Student: The target is GreA, a bacterial transcription elongation factor. Where does the binder sit on it?

Tutor: The starting design, a 63-residue minibinder with two helices, lays its first helix across several target strands and their neighboring loops. All structures here are computed, and outcomes come from comparing predicted interfaces, not from measurements.

Student: The target sequence is: MEKKVIYLTKQGYELMRKELEHAKKILYEEIPEKLKASKISGGDLRENKEYMYLQSEQQYYEREVRRLTSILEAAQIIPEEEIAADEIGIGSSFILQDMEIMESGNFTLVSPAEVDLENGKISVASPVGKALIGKHEGDEIKVDLPWGTTHFRVIAINK

The binder starts as: QRRSNYIRILIRLTKDYIAMLIELIKENDDDDDEEEKRDLLKSLIRAIRLMRRLIRRERRRRR

What does K15L/D16Q do in helix 1?

Tutor: This mutant scores far below the start, which remains the incumbent, our best design so far. Binder K15 originally rests against target W147, while binder D16 hydrogen-bonds to target S126 and the backbone of V128. The mutant cannot be placed reliably. Neutral glutamine may replace aspartate poorly, but the swaps are not separated.

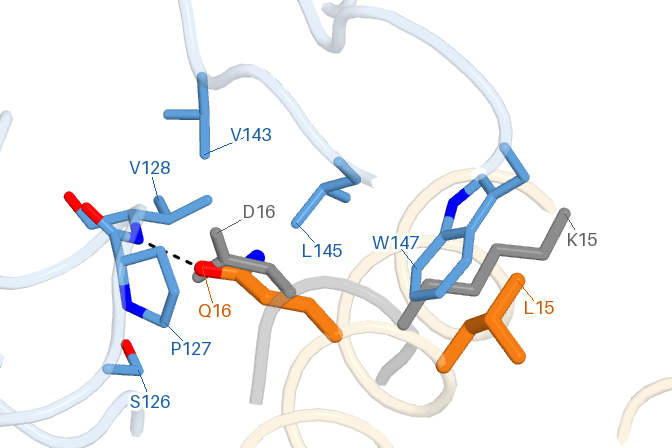
Binder swaps K15L/D16Q, with old side chains in gray, new ones in orange and target residues, including S126, V128 and W147, in blue. These views use one predicted model apiece and draw its polar contacts as dashes; some don't hold up in repeat predictions, and the text doesn't count them.

Student: And R12K, in the same helix?

Tutor: Predicted binding is stronger, and this becomes the incumbent. Like arginine, lysine forms salt bridges with the acidic target residues D98 and E100. The unchanged contacts do not explain the gain.

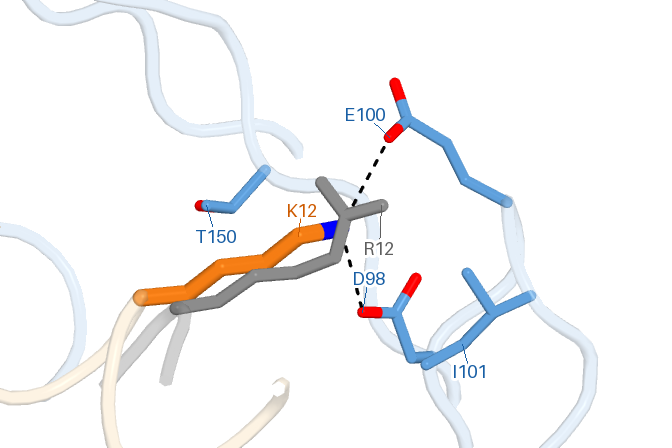
Binder R12K with target D98, E100, I101 and T150.

Student: What about the reverse exchange nearby, K15R?

Tutor: It scores level with the incumbent and is not kept. Either long, positive side chain lies against target W147.

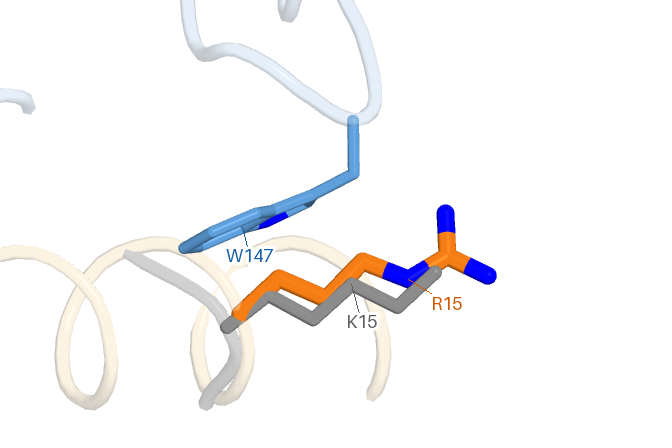
Binder R12's neighbor position in swap K15R, with target W147.

Student: How does R8L/L10A/D16F/D33G fare?

Tutor: It heavily underperforms in silico. The binder shifts, and its F16 lies by target L145, W147 and T150, without the aspartate's hydrogen bonds to target S126 and V128. Binder position 8 moves from target I101 to E103, position 10 still only grazes the surface, and loop position 33 stays clear. Binder L13 also loses target F107 and V128. Removing a polar anchor could explain the shift, though no swap is isolated.

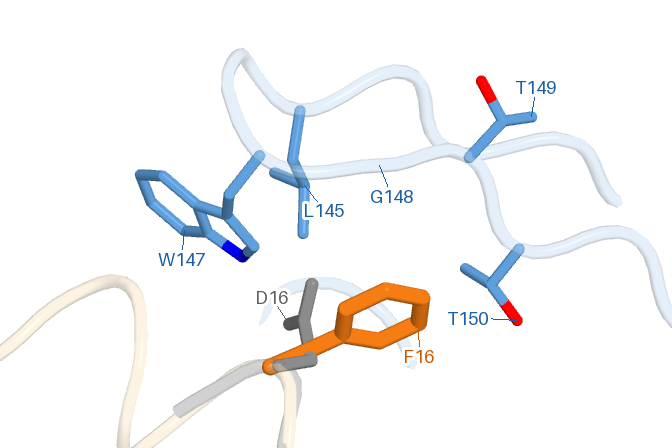
Binder D16F with target L145, W147 and T150, the old binder overlaid on the new pose.

Student: What happens with K15E/A19V in helix 1?

Tutor: It is predicted to bind better, so both swaps carry forward. Binder position 15 keeps target W147 despite the charge reversal, suggesting that this contact needs no positive charge. Binder position 19 trades W147 for target P127 and P146, whose nonpolar rings plausibly suit valine, and binder M20 gains target S123. Either swap could be responsible.

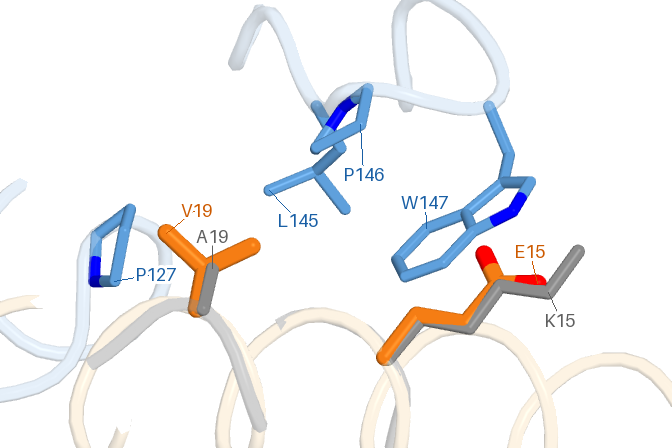
Binder K15E/A19V with target P127, P146 and W147, the old binder overlaid on the new pose.

Student: And R2H, near the binder's N-terminus?

Tutor: Predicted binding is essentially unchanged, and the incumbent stays. Neither residue makes lasting contact with the target here.

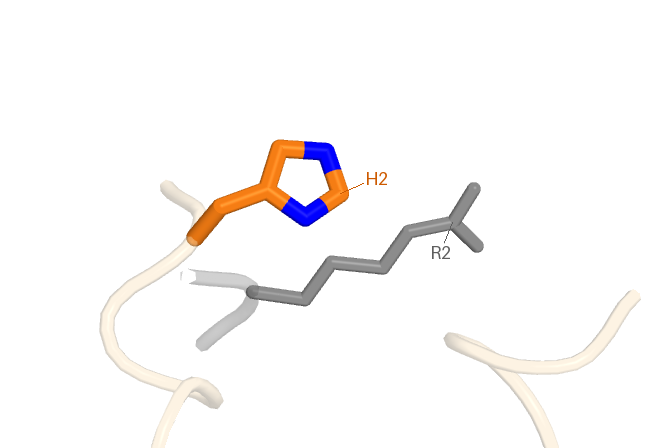
Binder R2H, the old binder overlaid on the new pose, with no target residue near enough to draw.

Student: What of I9F/K12D/L13V/D16K, all along helix 1?

Tutor: It is computed to be highly unfavorable, with no dependable placement. In the incumbent, binder I9 and L13 share the aromatic target residues F107 and F152, and the swaps change the size of both binder side chains. K12D would also put an acid beside target D98 and E100, while D16K removes a hydrogen-bond acceptor. Any of these could contribute.

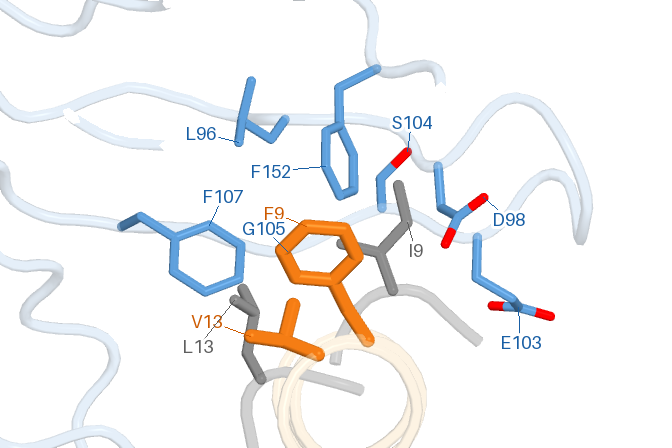
Binder I9F/L13V with target residues including L96, F107 and F152.

Student: And I9W alone?

Tutor: Predicted binding is much weaker. Tryptophan keeps isoleucine's contacts with target D98, S104, F107 and F152, but loses E103, and the binder moves. Binder R8, K12 and L13 lose their packing against target I101, D98 and F152, respectively, although binder E23 gains a salt bridge to target K130. The rigid ring system may be too bulky to let its neighbors settle.

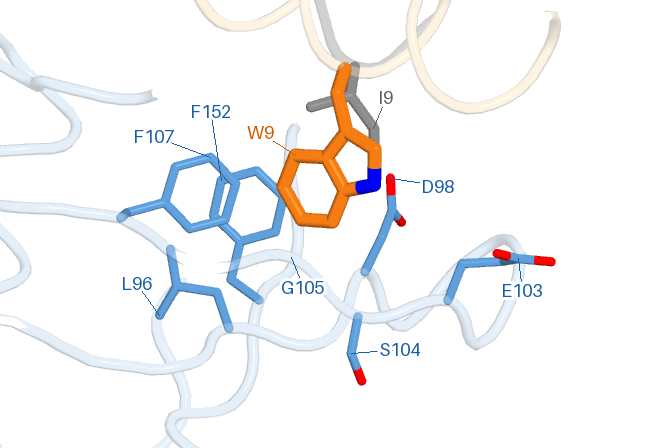
Binder I9W with target D98, S104, F107 and F152, the old binder overlaid on the new pose.

Student: How about I9M/L24F/M51R, spanning both helices?

Tutor: It outperforms the incumbent in silico and replaces it. Binder M9 retains isoleucine's partners and adds target L96 and a backbone hydrogen bond to target E103, so a flexible chain may fit where tryptophan does not. The other positions were previously disengaged: binder F24 now meets target P112 and A125, and binder R51, in helix 2, leans on target W147. Binder R61 also pairs with target E103. The credit cannot be divided among the swaps.

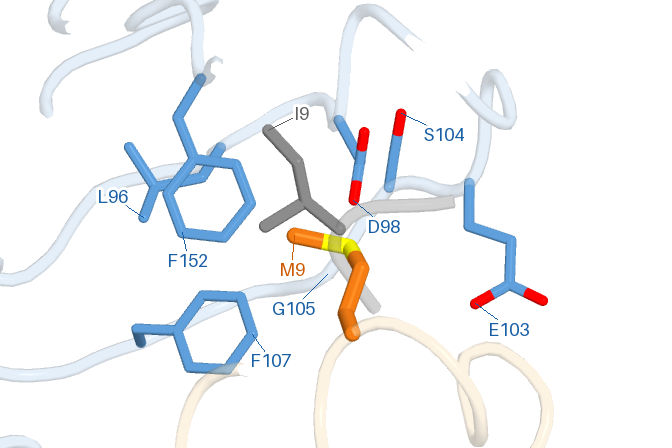
Binder I9M with target L96, E103, F107 and F152.

Student: What does L10V/D16T/D33L/E36H give?

Tutor: It scores far below the incumbent, and its position on the target is uncertain. Beforehand, binder L10 only brushes target F107 and L117, while binder D33 in the loop and E36 in helix 2 have no stable partners. Suspicion therefore falls on D16T, since neutral, branched threonine may not reproduce aspartate's hydrogen bonds.

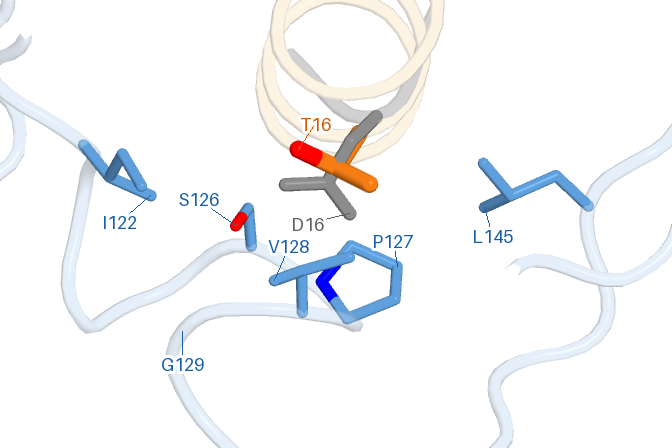
Binder D16T with target S126, V128 and G129, the mutant overlaid on the earlier pose.

Student: And L13N/R46L/R53K?

Tutor: It is predicted to bind far worse, and no trustworthy complex emerges. Binder L13 normally sits among target F107, I122 and F152, a greasy patch that probably suits polar asparagine poorly. In helix 2, binder R46 has no regular partner, but R53 forms a salt bridge with target E118, so that swap may matter too.

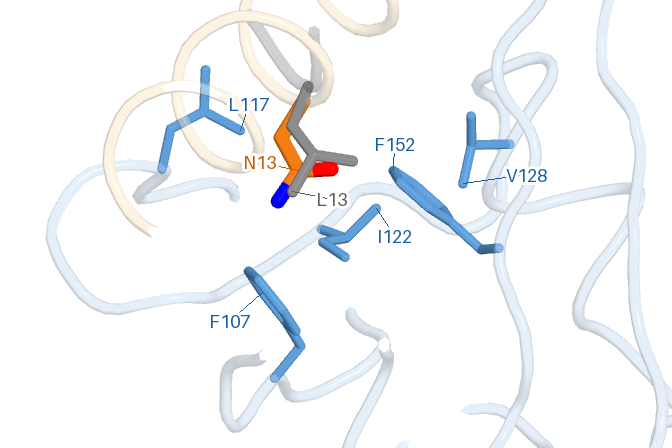
Binder L13N with target F107, I122 and F152, the mutant overlaid on the earlier pose.

Student: What about R2H/R3E/K42T/R61L?

Tutor: This set is computed to be favorable and becomes the incumbent. Binder H2 now hydrogen-bonds to target E103, while L61 gives up the arginine's salt bridge to that residue. Binder position 3 stays free. In helix 2, binder T42 newly touches target Y60, and binder R46 pairs with target E64, although M9 and K12 in helix 1 lose some packing. R2H alone was neutral earlier, so any benefit from histidine seems to depend on context.

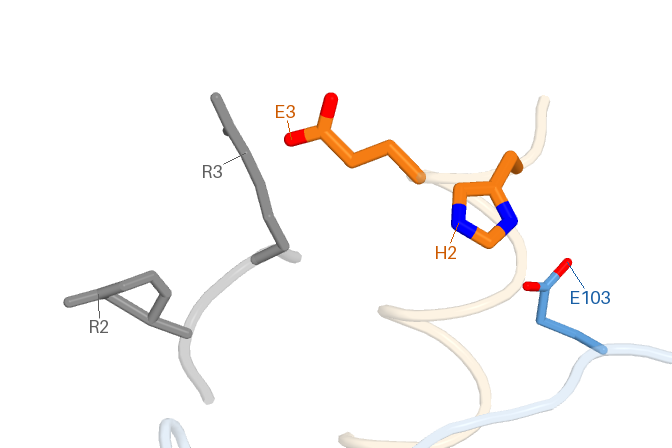
Binder R2H/R3E with target E103, the old binder overlaid on the new pose.

Student: How does L13R/D39T compare?

Tutor: It underperforms severely in silico, without a reliable pose. Arginine would bring a charge into leucine's hydrophobic seat among target F107, I122 and F152. That is the likelier cause, though binder D39 in helix 2, which touched target R67, changes too.

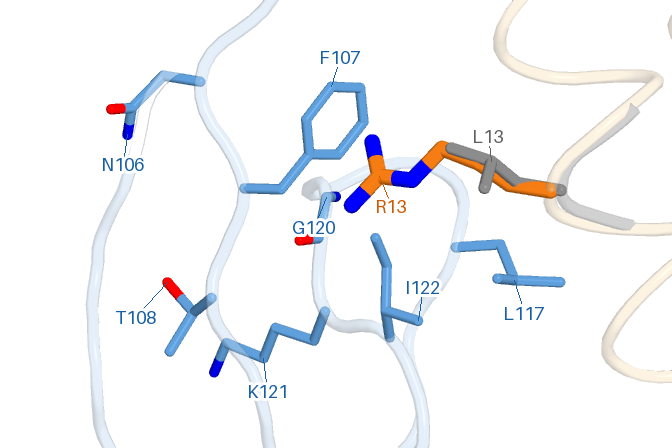
Binder L13R with target F107, L117 and I122, the mutant overlaid on the earlier pose.

Student: And D16M by itself?

Tutor: Predicted binding is far weaker. Methionine reaches nonpolar target residues including V143, L145 and F152, but the hydrogen bonds to target S126 and the V128 backbone vanish. Binder I18 and V19 also lose target W147 and P127, respectively. This isolated swap suggests that added hydrophobic contact cannot replace aspartate's polar anchoring.

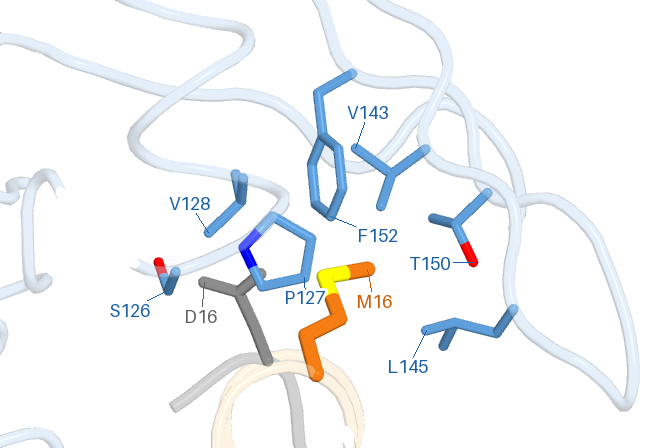
Binder D16M with target S126, V128, L145 and F152.

Student: What does D30E do, late in helix 1?

Tutor: It is computed to be neutral and is not adopted. Neither acid engages the target consistently.

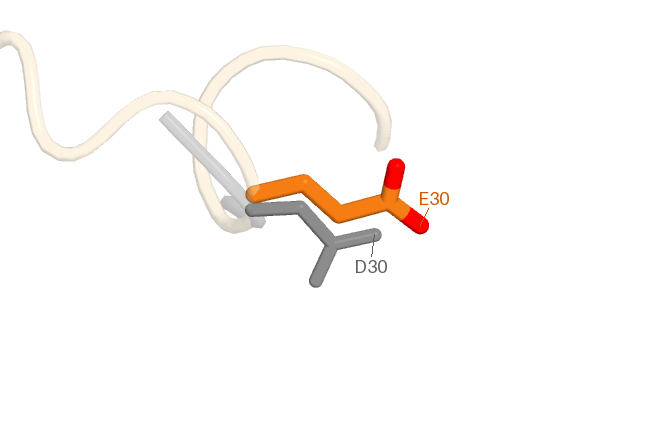
Binder D30E, with no target residue near enough to draw.

Student: And combined, as N5K/D30E?

Tutor: The mutant scores about the same as the incumbent, which stays. Lysine touches target I101 and E103 as asparagine does, without forming a salt bridge, and binder position 30 remains free.

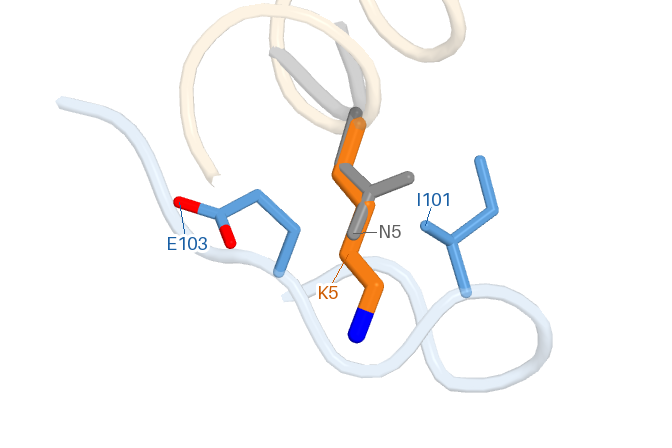
Binder N5K with target I101 and E103.

Student: What about T14V/D39V/L50W?

Tutor: Predicted binding is much the same, so these swaps are dropped. Binder V14 keeps target L117, and W50 in helix 2 keeps target L117 and E118, while binder V39 lets go of target R67. Elsewhere, binder M9 regains target L96 and F152 as contacts near the binder's N-terminus loosen, so gains and losses may cancel.

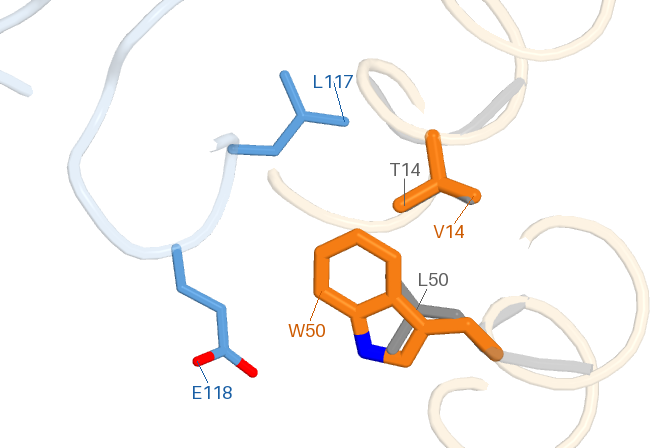
Binder T14V/L50W with target L117 and E118, the old binder overlaid on the new pose.

Student: Which design is best overall?

Tutor: The one carrying R2H/R3E/I9M/R12K/K15E/A19V/L24F/K42T/M51R/R61L. It scores far above the start, and its interface is predicted with confidence. Its sequence is: QHESNYIRMLIKLTEDYIVMLIEFIKENDDDDDEEEKRDLLTSLIRAIRLRRRLIRRERRLRR

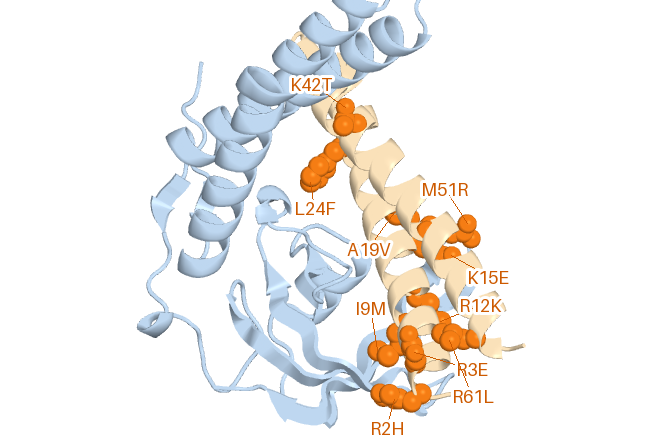
The whole final complex, with the target in pale blue, the binder in pale orange and side chains that differ from the start as orange spheres.

Student: So what does this target want from a binder?

Tutor: The predictions favor a helix with aspartate at position 16, hydrogen-bonded to target S126 and the V128 backbone. They also favor leucine at 13 against target F107, I122 and F152, methionine or isoleucine at 9, and lysine over arginine at 12, facing target D98 and E100.

Around that core, the favored combinations put binder V19 and F24 against target prolines, binder E15 and R51 against target W147, and binder T42, R46 and R53 by target Y60, E64 and E118, respectively. Their separate contributions are unknown. Binder positions 5, 14, 15, 30 and 50 appear to tolerate some variation.

The predictions argue against replacing binder D16 or putting tryptophan at 9. They also disfavor smaller, polar or charged residues at 13, though those appear only alongside other swaps.